# Mutating a minibinder against a Methanobrevibacter Brix domain protein

Our target was a probable Brix domain-containing ribosomal biogenesis protein from Methanobrevibacter.

Target sequence: MLISTSRKPSQKTRKFCKNLAHATGFTSVNRGKMNMRELLLKALEVDEYNLAIVNEIKGNPSRISFYSNKGEILLTLLIGATIENEKMNIAPSQLKIVSEVDELNVLGEIFDFDLVDKAEDNYILISKSDDSPARIYFINKFGDRLNFQINVKKIIEVSND

Starting binder: NELFEGLSEEDQEDTKELIYKRRKVYPYLKSFLPILKEYAKEYGEEAKKELAKQFIEWLKANV

Computed backbone of the complex, before any changes:
């Protein structure tokens, strides 16, 4: 998956995109002044055609929208994220998803990761939360939970019916 | 539309442009991707990048 932003992103938003890319093995690209054709050239260079766009509110990464290669929005999440420097120790090619939140099971298809019932290490945990619809955690190849996490404040499903 | 709620006017226009442009190029992209993949396999990454650039210039002129 290719990760980018709206135009003129804050340093916090850029760092969120870097953290997400490091945790997933996705490619983060600076939006800068890139037009749609330049984004497509990047996608062709790295062979990644699904697109995630991060939007910000008051300089904070606050929304992520996932686009198909057809230009459809598959899912939009309102988010809060921890923005920290840490060594990820993830093997992205072997990354799996364990989900407790059925509405987010579609992330298995969007990310192209296997959705499994259980994992010991090297997985994304989509967990129910007391204060929000979900939290997304990253468990490294040693079974340790990273400080990097995503609070899912709202799930905006796209009707494709 | 809930999809655009809370986005600035600039971000709404950017979102609409992304959707429109991706839909417009998709038929050509779908046909091109297998060609690019085989070309990269035979001629390597630098040749792949050059073919990709030529495809982008073709899209600019025709789509």
């Amino acid at each position: 998956m290719l990760i980018s932003t709206s135009r003129k992103p804050s340093q916090k938003t850029r760092k969120f995109c870097k953290n997400l890319a490091h945790a997933t093995g996705f490619t983060s690209v600076n939006r800068g002044k890139m037009n749609m054709r330049e984004l497509l050239l990047k996608a062709l260079e790295v062979d990644e055609y699904n697109l995630a766009i991060v939007n910000e509110i008051k300089g904070n990464p606050s929304r992520i929208s996932f686009y198909s290669n057809k230009g459809e929005i598959l899912l939009t999440l309102l988010i809060g994220a921890t923005i920290e420097n840490e060594k990820m120790n993830i093997a992205p090619s072997q990354l799996k998803i364990v989900s407790e939140v059925d509405e987010l099971n579609v992330l298995g298809e969007i990310f192209d990761f296997d959705l499994v019932d259980k994992a010991e290490d090297n997985y994304i945990l989509i967990s129910k939360s007391d204060d929000s619809p979900a939290r997304i955690y990253f468990i490294n190849k040693f079974g340790d939970r990273l400080n990097f996490q995503i609070n899912v404040k709202k799930i905006i499903e796209v009707s494709n019916d | 539309n809930e999809l655009f709620e809370g986005l600035s006017e600039e971000d709404q226009e950017d979102t609409k442009e992304l959707i429109y442009k991706r839909r417009k190029v998709y038929p050509y992209l779908k046909s091109f991707l297998p060609i690019l993949k085989e070309y990269a396999k035979e001629y390597g990454e630098e040749a792949k990048k050059e073919l990709a650039k030529q495809f982008i210039e073709w899209l600019k002129a025709n789509v």

Every structure and every effect on binding described here came from computation, and none from an experiment.

## Around the target's Leu44 and Tyr67

With Phe32Leu in the binder's first helix, predicted affinity fell. Phe32 had rested against the target's Leu44, and the mutant could not be placed reliably on the target. Leucine kept the hydrophobic character, but perhaps lacked the ring's reach. The starting design remained our template.

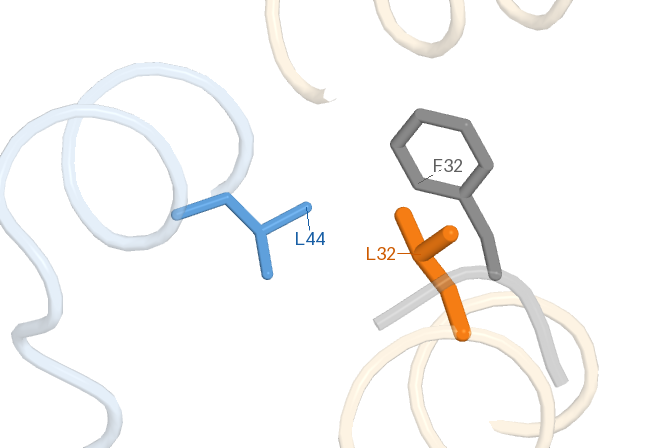
Phe32Leu beside the target's Leu44, with the old side chain gray, the new one orange and target residues blue. The close-ups each come from a single predicted structure, whose polar contacts are dashed; a bond that most other predictions lack is treated as absent in the text.

As for Asp11Glu, Ile19Val, Arg23Pro and Glu50Lys together, the binder was predicted to end up binding far worse. Of these residues, only Ile19 had packed firmly, against the target's Tyr67 and Ile73. No dependable pose emerged. Valine may have left a gap, and proline tends to disrupt helices, but we could not single out a cause.

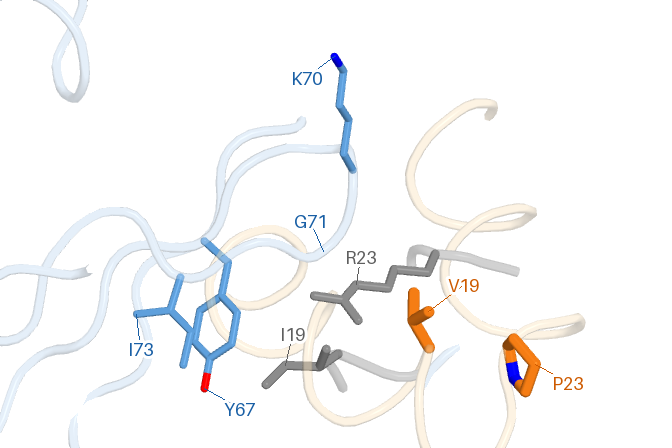
Ile19Val and Arg23Pro laid onto the template's pose, with the target's Tyr67, Lys70, Gly71 and Ile73.

The binder bearing Ala52Leu, in its second helix, was modelled to engage the target less tightly than the template did. Alanine had sat against the target's Leu44, whereas the larger leucine only grazed it. The binder's Leu29 also moved from the target's Leu40 to Leu44, suggesting that the bulk had displaced the surrounding packing.

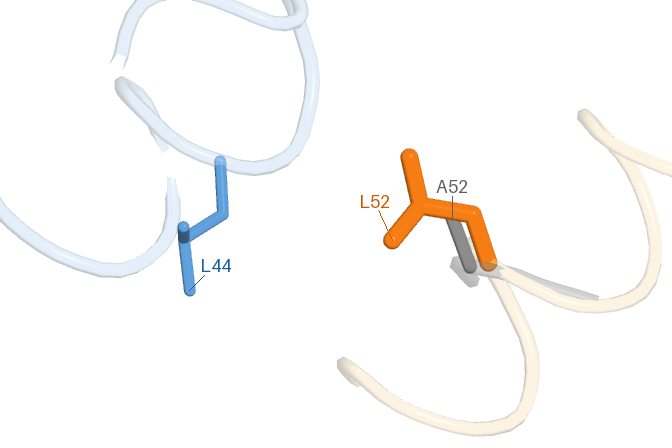
Ala52Leu at the target's Leu44, with the old binder laid onto the new pose.

Against the template, Asp14Glu lost heavily on predicted binding. Asp14, in the first helix, had formed a salt bridge with the target's Arg31, and the mutant's placement was uncertain. Since the charge was preserved, I would infer that side-chain length mattered here.

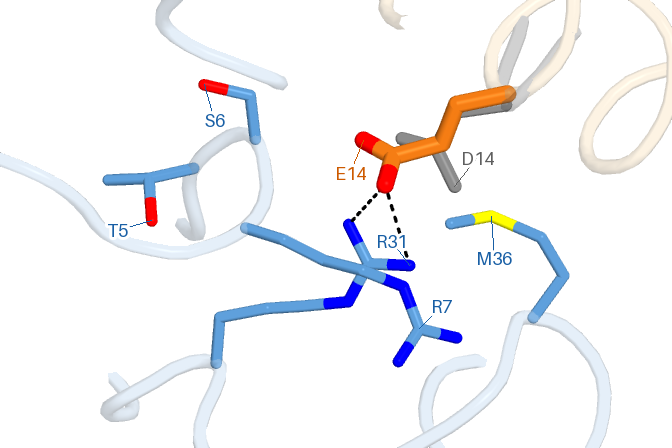
Asp14Glu with the target's Thr5, Ser6, Arg7, Arg31 and Met36.

The predicted effect of Thr15Val was much weaker binding. Thr15, next along the helix, had only brushed the target's Tyr67. Exchanging its hydroxyl for a methyl left no credible pose, a cost that so faint a contact did not explain.

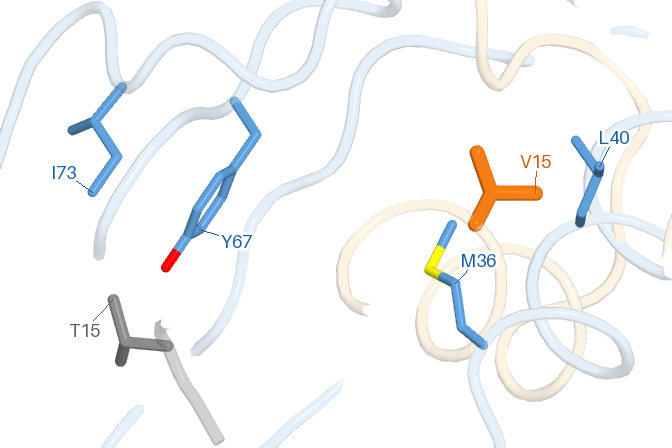
Thr15Val laid onto the template's pose, near the target's Met36, Leu40, Tyr67 and Ile73.

With Phe55Tyr, computed affinity dropped sharply. Phe55, in the second helix, had packed against the target's Leu44, and the mutant found no convincing position. The added hydroxyl may have been hard to accommodate in nonpolar surroundings.

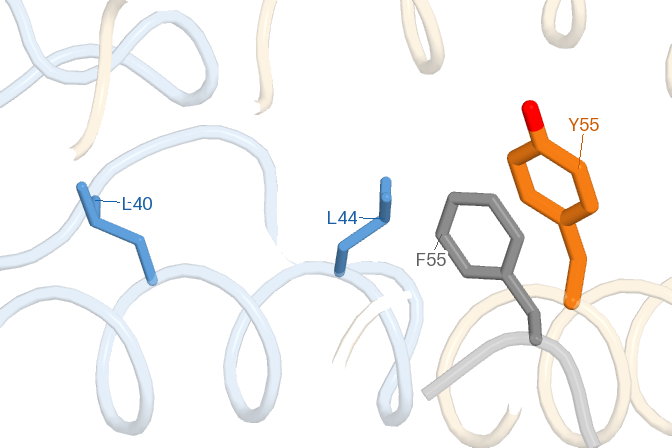
Phe55Tyr beside the target's Leu40 and Leu44.

As for Lys48Phe, the binder came out far worse in predicted binding. Lys48, also in the second helix, had hydrogen-bonded to the backbone of the target's Leu44. Phenylalanine's side chain offers no such donor, which may be why the complex became uncertain.

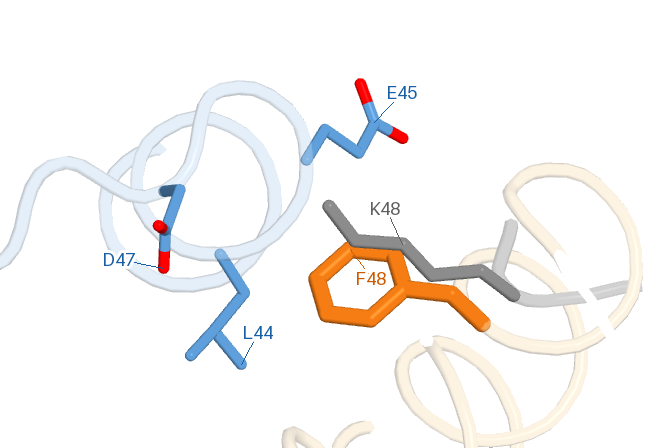
Lys48Phe with the target's Leu44, Glu45 and Asp47.

The binder bearing Leu33Ile was expected to hold the target less tightly than the template did. Leu33 had leaned on the target's Tyr49, and we obtained no trustworthy pose with its isomer. Isoleucine branches closer to the backbone, so it may have suited the helix or the aromatic ring less well. None of the mutations so far was carried forward.

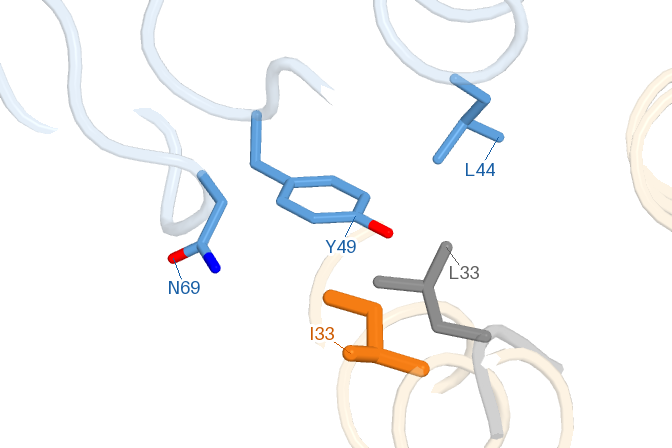
Leu33Ile among the target's Leu44, Tyr49 and Asn69.

## Along the binder's first helix

Against the template, Glu10Arg won on computed binding. Glu10 had had no consistent partner, and the arginine lay near the target's Lys8, a charge of the same sign. The binder's Arg22 also lost its packing on the target's Met36 and Leu51. These contacts did not explain the gain, but this mutant became the template.

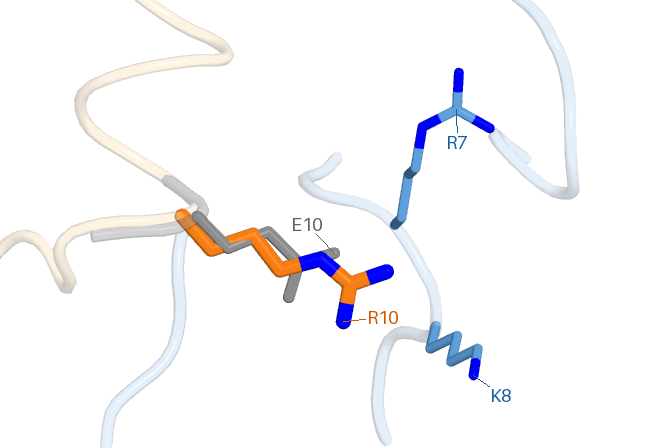
Glu10Arg near the target's Arg7 and Lys8.

The modelled effect of Arg22Met was weaker binding. Arg22 had packed on the target's Gly71, while methionine only skimmed the target's Leu39 and Leu40. The binder's Asp14 gained a salt bridge to the target's Arg7, but its Leu18 lost contact with the target's Tyr67. In this setting methionine apparently found no snug fit, and we kept arginine.

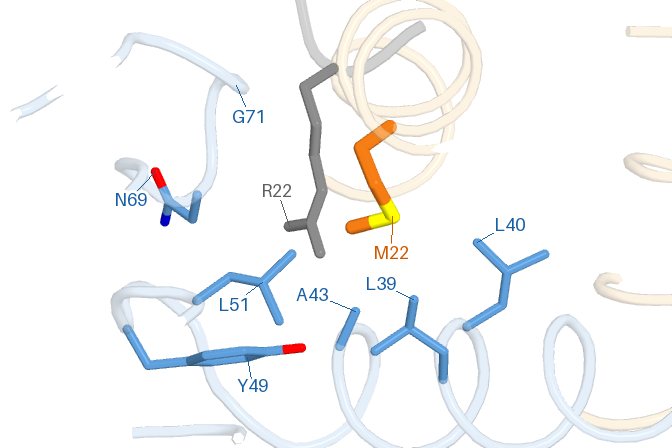
Arg22Met with the target's Leu39, Leu40, Ala43, Tyr49, Leu51, Asn69 and Gly71.

## The second helix and the N-terminal loop

With Ala52Leu, now on the template carrying Arg10, predicted affinity fell steeply. Alanine had still been packing on the target's Leu44, and this time leucine gave no reliable pose. Crowding was again a plausible reason.

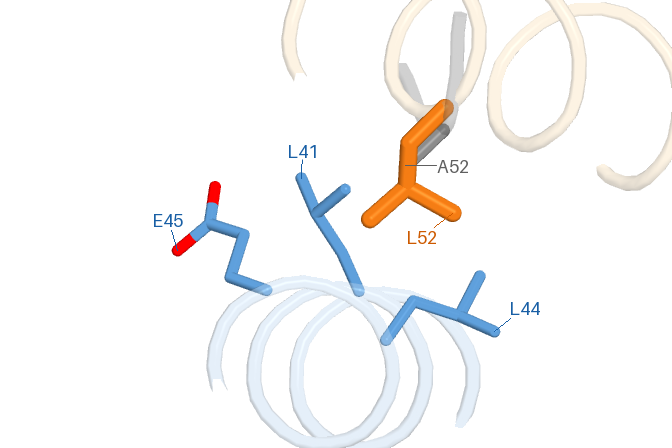
Ala52Leu laid onto the template's pose, beside the target's Leu41, Leu44 and Glu45.

As for Ala52Val, the modelled binder ended up binding far worse. Valine made only glancing contact with the target's Leu44 and Glu45, and the binder's Phe32 and Leu36 both came away from Leu44. Even this smaller enlargement seemed to prise the hydrophobic patch apart, so alanine stayed.

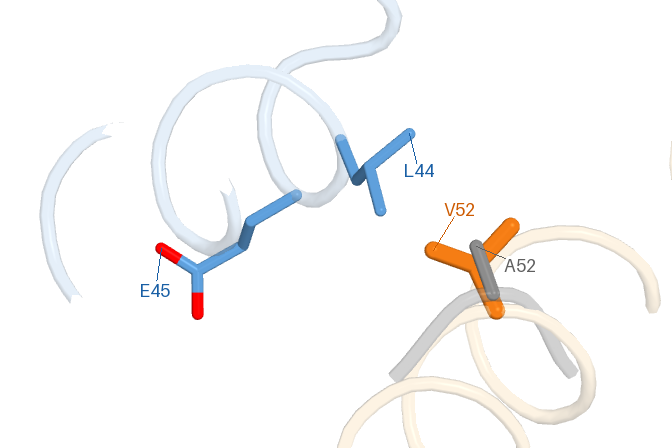
Ala52Val at the target's Leu44 and Glu45, with the old binder laid onto the new pose.

The binder bearing Leu7Asp was predicted to engage the target more tightly than the template did. Leu7, in the N-terminal loop, had packed on the target's Asn55 and Arg63, whereas aspartate scarcely reached its Asn55 and Glu56. The binder's Leu3 and Glu5 lost their backbone hydrogen bonds to the target's Arg63.

In exchange, the binder's Asp11 packed on the target's Ser6, and its Asp14 gained packing and a salt bridge with the target's Arg7. The benefit may therefore have been indirect, with a looser loop letting the first helix settle. This mutant became the template.

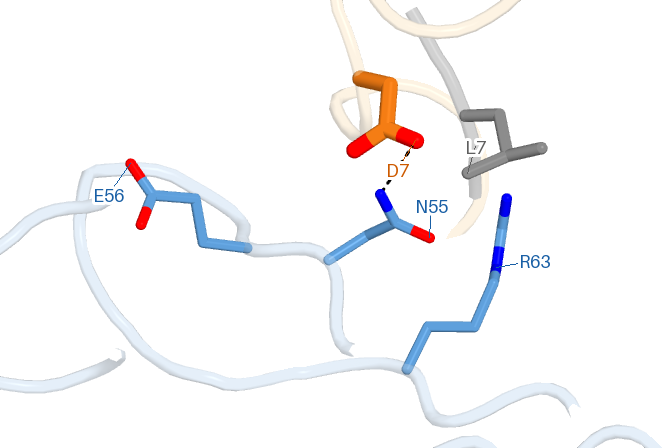
Leu7Asp with the target's Asn55, Glu56 and Arg63.

Against this template, Ala52Leu lost on predicted binding by a wide margin. The alanine's contact with the target's Leu44 gave way to an unresolved pose. The same direction of change across different templates pointed to a lack of room at this position.

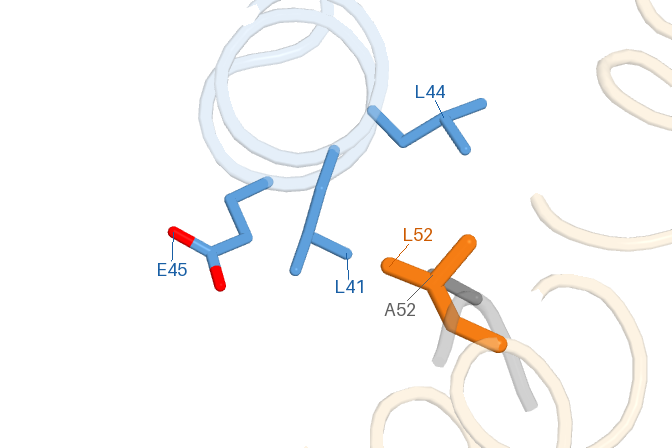
Ala52Leu laid onto the Asp7 template's pose, with the target's Leu41, Leu44 and Glu45.

## Around the target's Asn69 to Gly71

The computed effect of combining Asp7Asn, Asp14Tyr, Arg23Leu and Tyr26Arg was much weaker binding. Asp7 had made little contact, but Asp14 had formed salt bridges with the target's Arg7 and Arg31. Arg23 had hydrogen-bonded to the backbone of the target's Gly71, and Tyr26 had lain against its Asn69 and Lys70.

The mutant had no dependable pose. Removing the carboxylate at 14, removing the donor at 23 or bringing a positive charge toward the target's Lys70 could each have contributed. We kept none of these mutations.

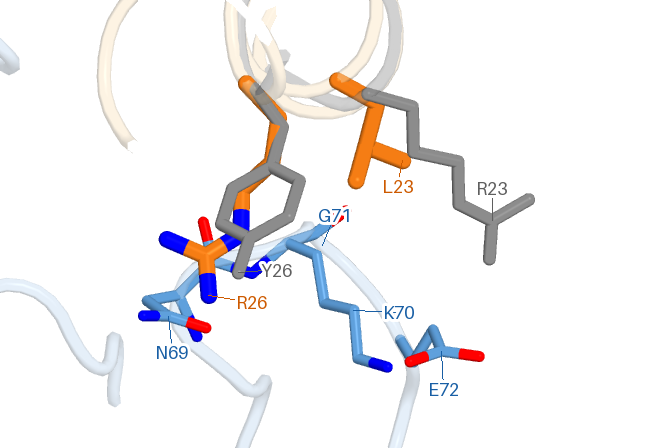
Arg23Leu and Tyr26Arg laid onto the template's pose, by the target's Asn69, Lys70, Gly71 and Glu72.

With Asp7Leu, Lys21Tyr, Arg22Met and Leu36Lys together, predicted affinity rose. The pose shifted. The restored Leu7 packed on the target's Asn55 and Arg63 again, and the loop's backbone bonds to Arg63 returned, while the binder's Asp14 let go of the target's Arg7.

In the first helix, Lys21 had touched the target's Met36, whereas Tyr21 lay against its Arg37, a common pairing of ring and cation. Met22 gave up arginine's hydrogen bond to the backbone of the target's Tyr49, but nestled among its Leu40, Tyr67, Asn69 and Gly71. Leu36 had packed on the target's Leu44; Lys36 instead made a salt bridge with its Asp47 and a hydrogen bond with its Tyr49.

No one mutation could take the credit. Arg22Met had fared worse alone, and Leu7 had earlier been outdone by aspartate, so their value probably depended on the surrounding sequence and pose. This mutant became the template.

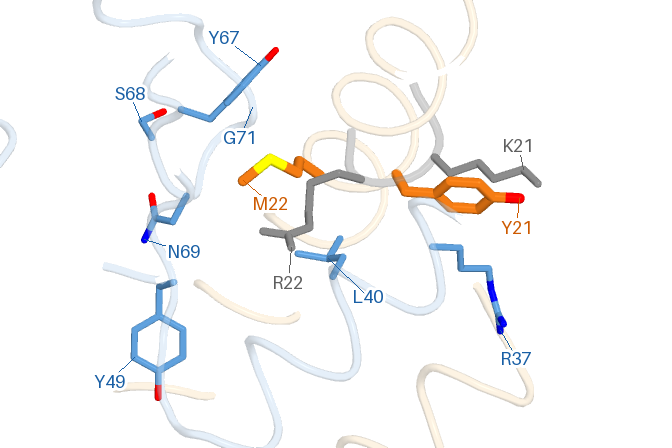
Arg22Met and Lys21Tyr with the target's Arg37, Leu40, Tyr49, Tyr67, Ser68, Asn69 and Gly71.

As for Tyr26His, the binder was predicted to bind about as well as before. Tyrosine had packed on the target's Asn69 and Lys70. Histidine kept the Lys70 contact and hydrogen-bonded to the backbone of Asn69, perhaps making up for its smaller ring. The template kept tyrosine.

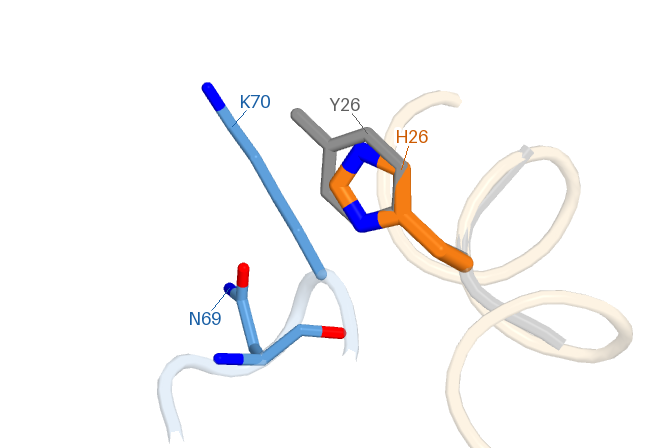
Tyr26His beside the target's Asn69 and Lys70.

## The whole interface

The best design carried Glu10Arg, Lys21Tyr, Arg22Met and Leu36Lys, with position 7 back at leucine. Its interface was modelled with confidence, and its predicted binding was far better than the starting design's.

Final binder: NELFEGLSERDQEDTKELIYYMRKVYPYLKSFLPIKKEYAKEYGEEAKKELAKQFIEWLKANV

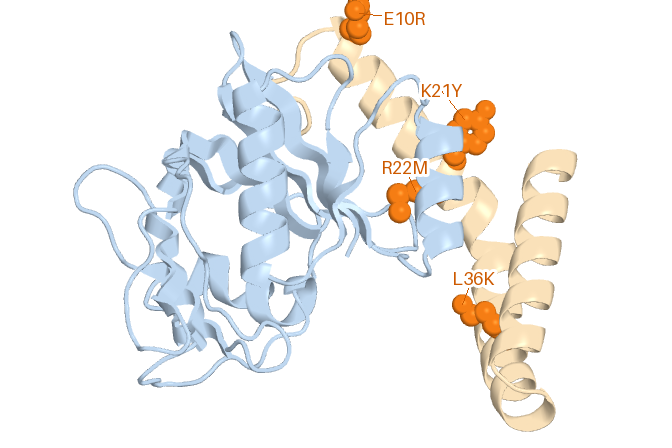
The final complex, with the target pale blue, the binder pale orange and side chains that differ from the start as orange spheres.

The predictions favored a hydrophobic core. The binder's Leu18, Ile19 and Met22 surrounded the target's Tyr67, its Leu29 and Leu33 met the target's Tyr49, and its Ile56 and Leu59 covered the target's Leu44 and Leu41, respectively. The N-terminal loop bonded to the target's Arg63, with Glu2 and Glu5 paired with the target's Lys154.

Around that core, they favored a short acid at binder position 14 for the target's Arg31, and a ring at 26, either tyrosine or histidine, against the target's Lys70. Arg10 helped for unclear reasons. Tyr21, Met22 and Lys36 were supported only as a set, introduced alongside the return of Leu7.

Above all, the predictions argued against enlarging the binder's Ala52 or lengthening its Asp14. In the starting pose, they also disfavored replacing Lys48 with phenylalanine, and even the conservative swaps tried at Thr15, Phe32, Leu33 and Phe55. This target appeared to want a precise side-chain shape as well as the matching chemistry.